The target was an alpha/beta fold hydrolase from Bacillales, possibly a single domain of it.

Target sequence: MMSNNRALCYDEVGQGEEIVFVHGYISDRRIWSQVREHWYDSGHLFFPTLEGFWEDSLEFRESNFSVDNHIEDIVDFLEKVCTPPVHLVGWSYGASLVLLVAARRPDLVKSVFAYEPGISSFVLDKKILQQIQRDRVEMAGPAIGAVKAGNTKEAVKYIVNGACNREGVFEDFDEELKQRFFDNASTVPLMFTERSAPNLPASSEDLKRILCPVTISYGEYARPAYRLVAKEAAKIIPNSIIQIIPGAMHVVPVTSPEIFLQKIIEHLSGVDRRAVSNGK

Starting minibinder sequence: DIIEELAKKYGLDLEDEEAKKAIEEFKKAYKEFKDGKLDFNAFVVKYKKGDTVLKMGFSPEGIIIILSIIDGDKKIDYIAFMKDGEITIEKEEN

Predicted structure:
């Protein structure tokens, strides 16, 4: 087999400090369109699409759809396209990925803004882990049922509404936005396969390796699992704070883009102060 | 097993055929998962009859079993969580 030298598709705009935006499940770089449109600060913004998501080419391989491969694709992107260290902004699955990238390669990452990360393998408190797993059954059950029935479009609806903990969220999207989610419907079964788990679960020791300033964010209407993950991660990550976004729910880049980007810019503006305080 | 213990202790009717099917579906899927024969690494089964709901799930993070009973205005949840050979059981009233 010839060498696999695949580069991520991405958009870029602006000038200044480099900021890489990492999308979540059942989406692609288009999830950032409102954040990009309303951006009012300096910055050189990059919006990659992870391998296997829209508009991936015929060269995509299902074996590459995994947490570990997505981490390595981001690392490769930072090394070859960017001038590290860079700022990372992640949403949902992308929030988990940017934390893991910062743990694995702290030399590449200047700061992290992680909105509602879902990874919980680092949680030590059994009662909290039980609360997280209980909430995940409530959140993911209907989507898993739809996947078992072969109905990937219905699974997309259940994932959006479940993650937002609110019926009708997906149904209220205009047809263009619905279609963008549906463009990724074929990835939904891949979310629940063995490949979607890291080969080595993220540990509390991994999170301690994150040296840069981190903001872990969740919406005012976040599901319990997202709030609990954020709070537990903030106890472990040395230079971290929690940012609650008023009025926000899980799919924040499209439902509350203006306050979301405001909080991202607030994070970025404070990075230099926070980096010096951690280095003493 | 823990599903049967919860059922007997907290009033799930194990003689109900739909309950039997749900429990067997869950056990079969979990066995296939442990044997490396299941394509999915997460699985959820729900059973409901009257005011009683049973939800059973697994993932790489463990096994969670939730037995919910609606008694008038309140909902009582019995939650069993199993990870790394350890079992915890909690009761919540809402």
């Amino acid at each position: 087999m010839m060498s696999n030298n695949r580069a991520l598709c991405y958009d870029e705009v602006g000038q200044g400090e480099e900021i890489v935006f990492v999308h979540g499940y059942i989406s692609d770089r288009r999830i950032w369109s409102q954040v990009r449109e309303h951006w009012y600060d300096s910055g050189h913004l990059f919006f990659p699409t992870l391998e296997g998501f829209w508009e991936d080419s015929l060269e995509f391989r299902e074996s590459n759809f995994s947490v570990d491969n997505h981490i390595e694709d981001i690392v490769d992107f930072l090394e070859k396209v960017c001038t590290p260290p860079v700022h990372l902004v992640g949403w949902s699955y992308g929030a988990s990925l940017v934390l893991l990238v910062a743990a694995r390669r702290p030399d590449l990452v200047k700061s992290v803004f992680a909105y509602e990360p879902g990874i919980s393998s680092f949680v030590l408190d059994k009662k909290i882990l039980q609360q997280i797993q209980r909430d995940r059954v409530e959140m993911a059950g209907p989507a898993i049922g739809a996947v078992k029935a072969g109905n990937t479009k219905e699974a997309v609806k259940y994932i959006v509404n479940g993650a937002c903990n609110r019926e009708g969220v997906f149904e209220d999207f205009d047809e263009e936005l619905k279609q963008r989610f549906f463009d990724n419907a074929s990835t939904v079964p891949l979310m629940f396969t063995e490949r979607s788990a890291p080969n080595l679960p993220a540990s509390s020791e991994d999170l301690k390796r994150i040296l840069c300033p981190v903001t872990i964010s969740y919406g005012e209407y976040a599901r319990p699992a997202y709030r609990l993950v954020a709070k537990e991660a903030a106890k472990i990550i040395p230079n971290s704070i929690i940012q609650i976004i008023p009025g926000a729910m899980h799919v924040v880049p499209v439902t509350s883009p203006e306050i979301f980007l405001q909080k991202i810019i607030e994070h970025l503006s404070g990075v230099d102060r926070r980096a010096v305080s951690n280095g003493k | 097993d823990i599903i049967e213990e919860l059922a007997k202790k907290y009033g799930l009717d194990l003689e109900d055929e739909e309950a039997k099917k749900a429990i067997e579906e869950f056990k079969k899927a979990y066995k296939e998962f442990k044997d490396g024969k299941l394509d999915f690494n997460a699985f959820v089964v729900k059973y409901k009859k009257g005011d009683t709901v049973l939800k059973m799930g697994f993932s790489p993070e463990g096994i969670i079993i939730i037995l919910s009973i609606i008694d008038g205005d309140k909902k009582i949840d019995y939650i069993a969580f199993m990870k790394d050979g350890e079992i915890t059981i909690e009761k919540e009233e809402n």

Every structure and every effect on binding described here was computed, not measured.

We began with p.Asp77Tyr/p.Glu92Tyr, and predicted affinity was far lower than for its parent, the starting design. Binder Asp77 and Glu92, on strands 4 and 5, had formed salt bridges with target Arg134. Tyrosine can lie against an arginine but offers it no negative charge, so lost charge pairing was a plausible cause. The mutant could not be placed reliably on the target, leaving us no new contacts to inspect, and both acids stayed.

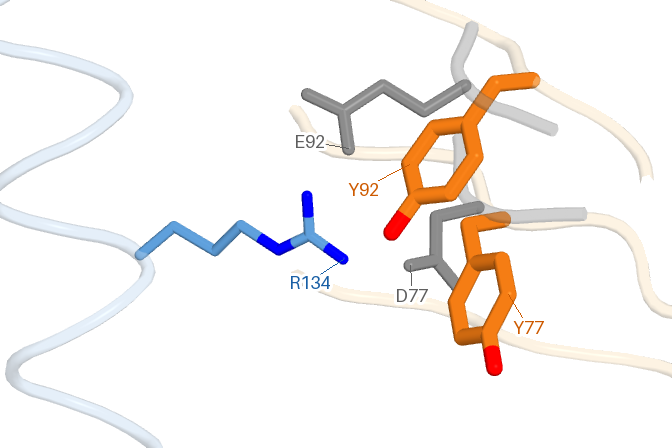
The replacements p.Asp77Tyr/p.Glu92Tyr, laid onto the parent's pose beside target Arg134, with old side chains in gray, new ones in orange and target residues in blue. These views use one predicted model apiece and draw its polar contacts as dashes; some don't hold up in repeat predictions, and the text doesn't count them.

With p.Phe43Tyr/p.Glu61Asp, the modelled interaction got stronger. On strand 1, binder Tyr43 rested against target Lys148 just as phenylalanine had. The visible change came in a loop, where binder Glu61 had leaned on target Gln133. Aspartate, one methylene shorter, instead hydrogen-bonded to target Ser120, touched Leu129 and formed a salt bridge with Arg136. Binder Val44 also gained contact with target Ile144 and a backbone hydrogen bond to Lys148, although binder Thr88 lost its hydrogen bond to target Gln130. Pairing an acid with the arginine looked helpful, but we could not divide the credit between the replacements. Both were carried forward in the new parent.

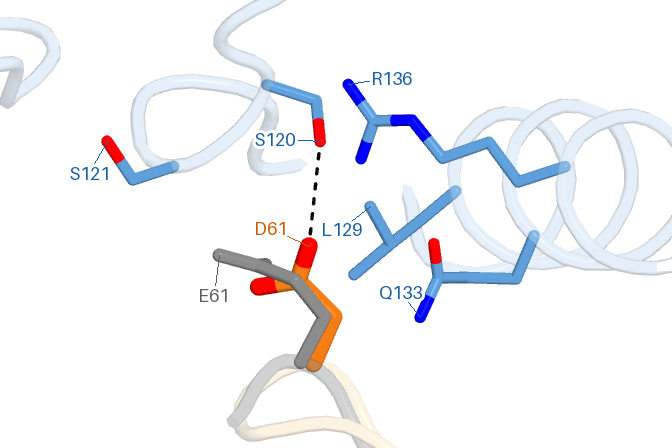
The replacement p.Glu61Asp, with target Ser120, Leu129, Gln133 and Arg136.

Next came p.Leu38Phe/p.Asp61Glu, which lowered predicted affinity. Binder Leu38, in a loop, had no lasting contact with the target, and phenylalanine there only grazed target Arg195. The restored glutamate returned to target Gln133, giving up Ser120, Leu129 and Arg136. Binder Val44 lost its recent gains, and the salt bridge from binder Glu25 to target Lys148 disappeared. This fitted the idea that the contacts around Arg136 mattered, though Phe38 might have contributed. We kept the parent.

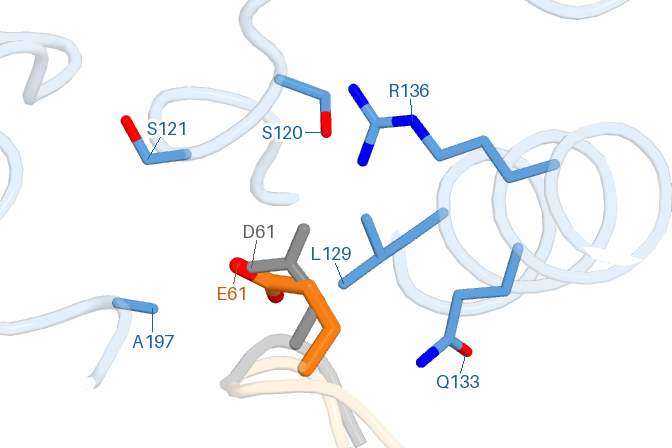
The replacement p.Asp61Glu, with target Ser120, Leu129, Gln133, Arg136 and Ala197.

The mutant p.Ile66Gly/p.Lys83Leu had a much weaker modelled interaction. In the parent, binder Ile66 on strand 3 lay against target Arg134, and binder Lys83 on strand 4 against target Leu129. No trustworthy arrangement emerged for the mutant. Glycine removes the side chain and tends to destabilize a strand, which made it a natural suspect, but the leucine was not tested alone. Neither replacement was retained.

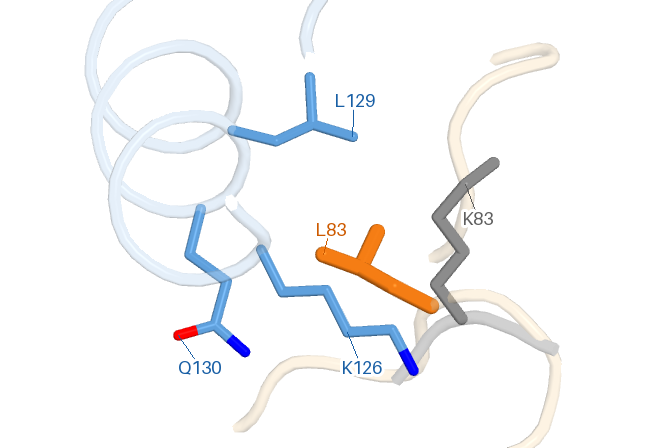
The replacement p.Lys83Leu, beside target Lys126, Leu129 and Gln130.

For p.Phe81Ile/p.Glu92Phe, predicted affinity was far below the parent's. The ring of binder Phe81, on strand 4, had spread across target Leu129, Gln130 and Gln133, a stretch of helix that the smaller isoleucine would probably cover less well. Phenylalanine at binder position 92 once more removed an acid that had paired with target Arg134. Either loss could have mattered, but the mutant's placement was too uncertain to tell, and it was dropped.

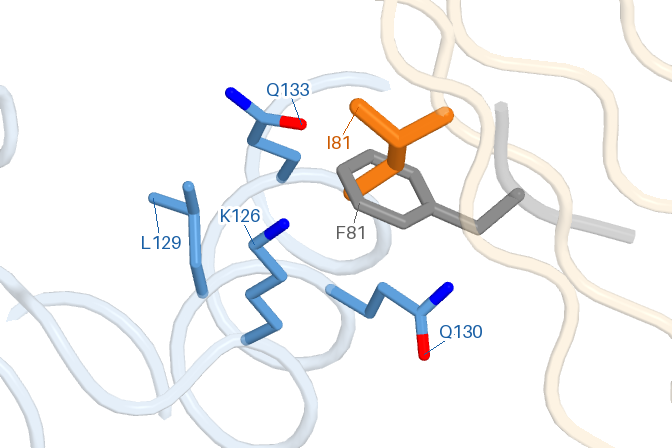
The replacement p.Phe81Ile, with target Lys126, Leu129, Gln130 and Gln133.

The replacements p.Val45Leu/p.Phe81Ser weakened the modelled interaction. Binder Val45, on strand 1, had only brushed target Lys148, and leucine found no consistent partner. Binder Ser81 touched and hydrogen-bonded to target Gln130, but lacked the ring's reach to Leu129 and Gln133. Other contacts shifted too, with binder Ser59 losing a hydrogen bond to target Gln133 and binder Asp61 gaining one through the backbone. New hydrogen bonds apparently did not make up for the lost aromatic surface, though an effect of Leu45 could not be excluded. The parent stood.

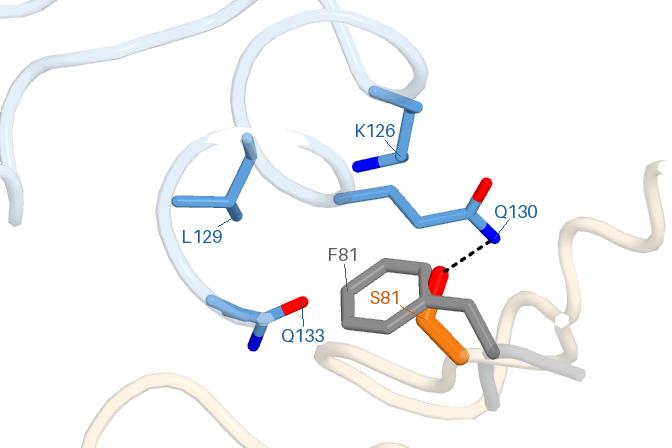
The replacement p.Phe81Ser, with target Lys126, Leu129, Gln130 and Gln133.

When we turned to p.Val44Gln/p.Ile64Tyr, predicted affinity fell steeply. Binder Val44, on strand 1, had sat against target Val137, Gly141 and Ile144, a nonpolar patch where glycine lets a neighbor come close to the helix. Binder Ile64, on strand 3, had lain along target Gln133 and Arg134. A longer, polar glutamine and a bulky tyrosine might each have fitted badly, but there was no dependable complex in which to check. Both were discarded.

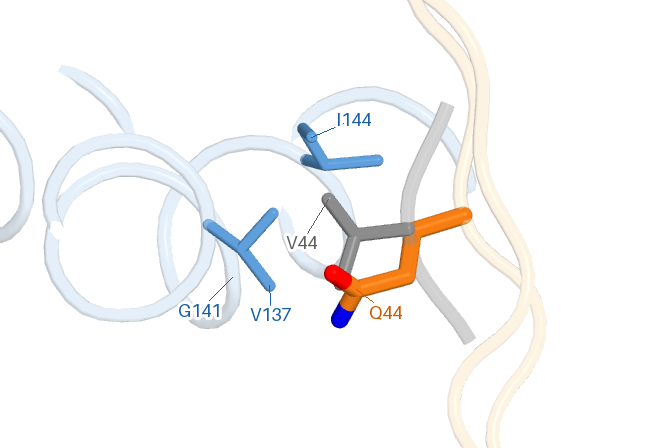
The replacement p.Val44Gln, facing target Val137, Gly141 and Ile144.

In p.Asn41Glu/p.Asp61Tyr, the modelled interaction became much weaker. Binder Asn41, in a loop, had paired backbone to backbone with target Phe192 and hydrogen-bonded to the backbone of target Glu194. Glutamate kept the pairing but lost the bond to Glu194, and its charge may have been unwelcome near that acid. Binder Tyr61 still touched target Arg136, but without aspartate's salt bridge or its hydrogen bond to Ser120. Both sites had lost polar contacts, so neither could take the blame alone, and the parent was unchanged.

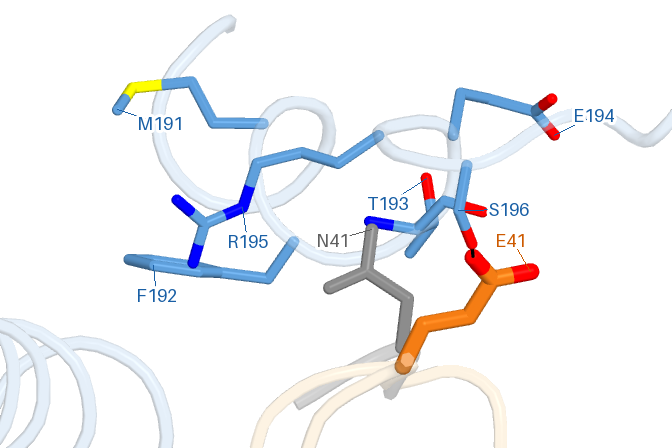
The replacement p.Asn41Glu, alongside the target segment from Met191 to Ser196.

Then p.Ile64Leu/p.Lys83Phe gave a far lower predicted affinity. Binder Ile64 had contacted target Gln133 and Arg134, and binder Lys83 had contacted target Leu129. Leucine merely moves a branch of the side chain, and phenylalanine might seem a good partner for Leu129, yet the mutant had no well-defined position on the target. The contacts did not explain this result, and we set the mutant aside.

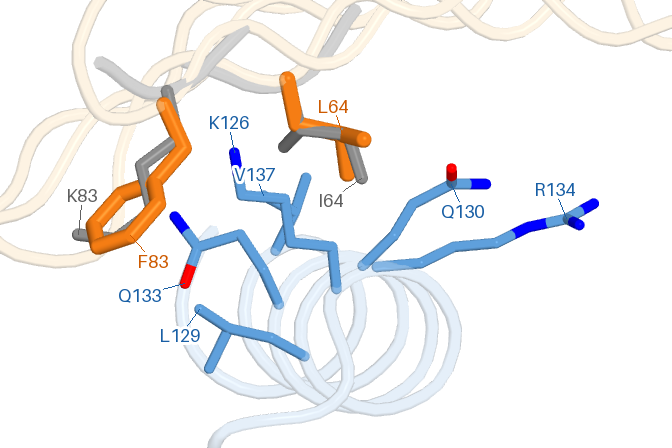
The replacements p.Ile64Leu/p.Lys83Phe, with target Lys126, Leu129, Gln133, Arg134 and Val137.

The pair p.Phe40Trp/p.Ala42Leu gave a higher predicted affinity. Both positions lay in the binder loop before strand 1. Phe40 had touched target Val147, Lys148 and Phe192, and tryptophan exchanged Lys148 for Ile144. Binder Ala42 had scarcely reached target Ile144 and Phe192, whereas leucine settled against both. Binder Asp39 also gained a backbone pairing with target Glu194, and binder Thr88 recovered its hydrogen bond to target Gln130. Together, the larger side chains probably buried this hydrophobic patch more fully. This mutant became the parent, with Tyr43 and Asp61 still in place.

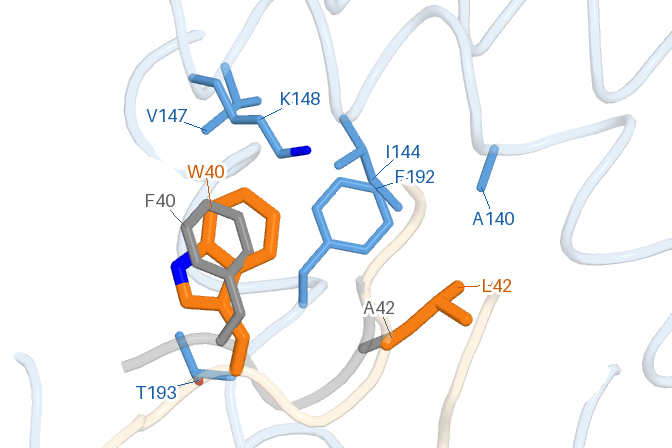
The replacements p.Phe40Trp/p.Ala42Leu, with target Ile144, Val147, Lys148 and Phe192.

On that background, p.Leu42Trp/p.Lys83Val made the modelled interaction weaker. Binder Trp42 kept leucine's partners and extended to target Arg136 and Ala140, while binder Val83 touched target Lys126 in place of Leu129. However, binder Asn41 lost its hydrogen bond to the backbone of target Thr193 and its contact with Ala197, and binder Ile64 parted from target Val137. The large ring may have displaced its neighbors, or the cost may have come from position 83. Neither replacement was kept.

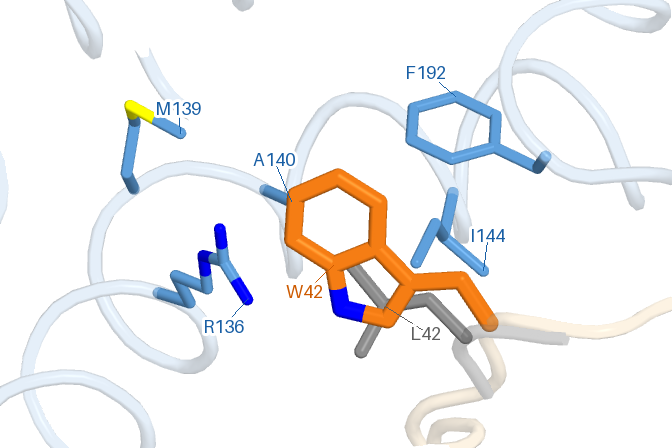
The replacement p.Leu42Trp, among target Arg136, Met139, Ala140, Ile144 and Phe192.

With p.Glu25Tyr/p.Val44Leu, predicted affinity was much lower. Binder Glu25, on helix 2, had formed a salt bridge with target Lys148, which tyrosine only skimmed. Binder Leu44 kept all of valine's partners, but binder Lys55 no longer rested on target Glu138, nor binder Ile64 on target Val137. Lost charge pairing was one possible reason, and another was that the longer leucine nudged the sheet away from the target helix. We stayed with the parent.

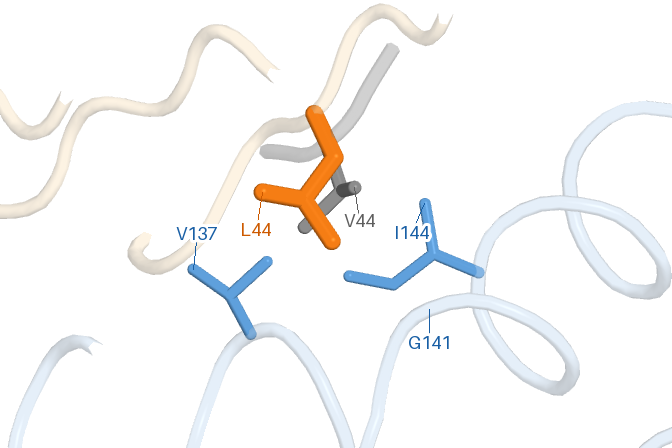
The replacement p.Val44Leu, facing target Val137, Gly141 and Ile144.

The mutant p.Lys55Ile/p.Asp61Glu left the modelled interaction essentially unchanged. On strand 2, binder position 55 traded a salt bridge with target Glu138 for nonpolar contact with Val137. This time binder Glu61 preserved the hydrogen bond to target Ser120 and the salt bridge with Arg136, adding hydrogen bonds to Gln133 and the backbone of Ser121. Reaching those partners therefore seemed to matter more than which acid did it, although opposing effects of the replacements could have cancelled. The parent was retained.

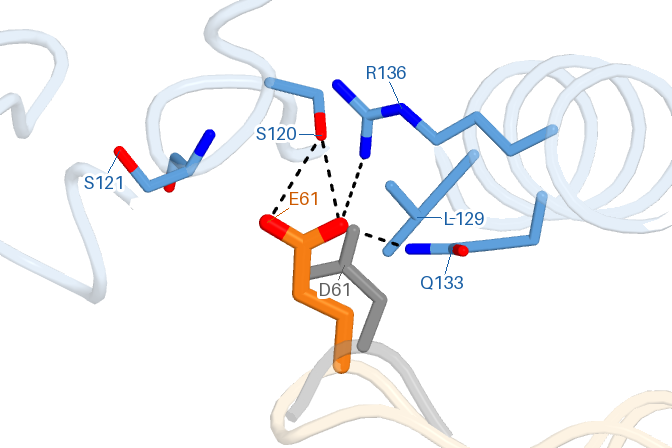
The replacement p.Asp61Glu, with target Ser120, Ser121, Leu129, Gln133 and Arg136.

After p.Ile79Val/p.Glu86His, predicted affinity was about the same as the parent's. Binder Ile79, on strand 4, had pressed against target Gln130 and Arg134, which the shorter valine hardly reached. On strand 5, binder His86 touched target Lys126 without the salt bridge that glutamate had made. These positions appeared fairly tolerant, but neither replacement was adopted.

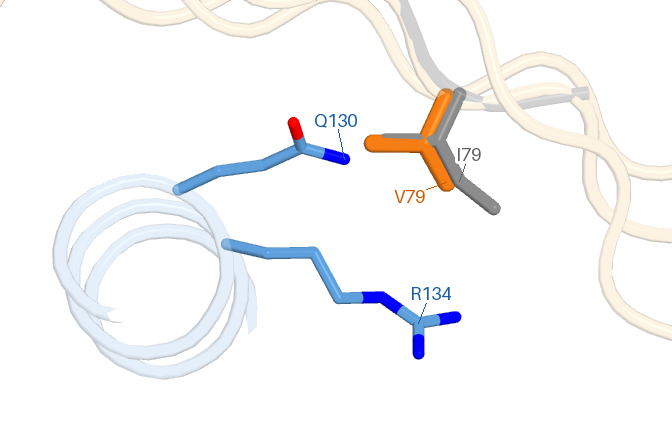
The replacement p.Ile79Val, beside target Gln130 and Arg134.

The best design overall was thus p.Phe40Trp/p.Ala42Leu/p.Phe43Tyr/p.Glu61Asp, with a confidently modelled interface and a far higher predicted affinity than the starting design.

Final sequence: DIIEELAKKYGLDLEDEEAKKAIEEFKKAYKEFKDGKLDWNLYVVKYKKGDTVLKMGFSPDGIIIILSIIDGDKKIDYIAFMKDGEITIEKEEN

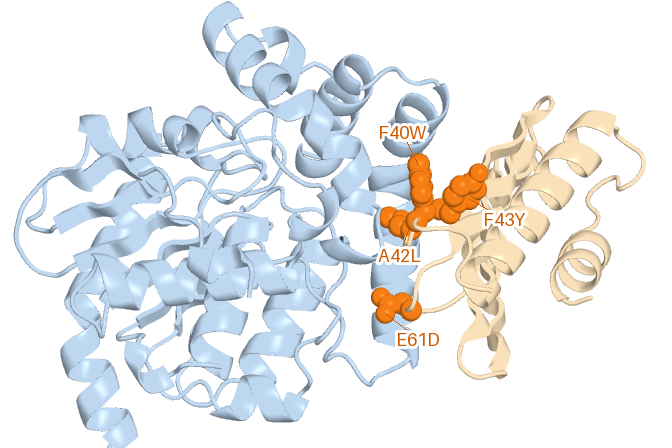
The whole final complex, with the target in pale blue, the binder in pale orange and the side chains that differ from the start as orange spheres.

So what did this target want from a binder? Since replacements always came in pairs, our answer for any one position remained an inference. The predictions favored generous hydrophobic cover of target Ile144, Val147 and Phe192, supplied by binder Trp40 and Leu42, with Asn41 between them hydrogen-bonding to the target backbone. They favored a compact Val44 against target Gly141, an aromatic residue at binder position 43 against target Lys148, and binder Ile64, Ile66 and the broad ring of Phe81 along the target helix from Leu129 to Val137. They also favored acids facing the target's positive charges: binder Glu25 for Lys148, Asp77 and Glu92 for Arg134, and an acid at position 61 that reached Arg136 and Ser120.

Binder positions 55, 79 and 86 seemed to leave room for variation. The changes to avoid, going by the mutants with lower predicted affinity, were swapping those acids for aromatics or Asn41 for an acid, lengthening Val44, shrinking Ile66 or Phe81, reshaping Ile64, enlarging Leu42 to tryptophan, and making Lys83 hydrophobic.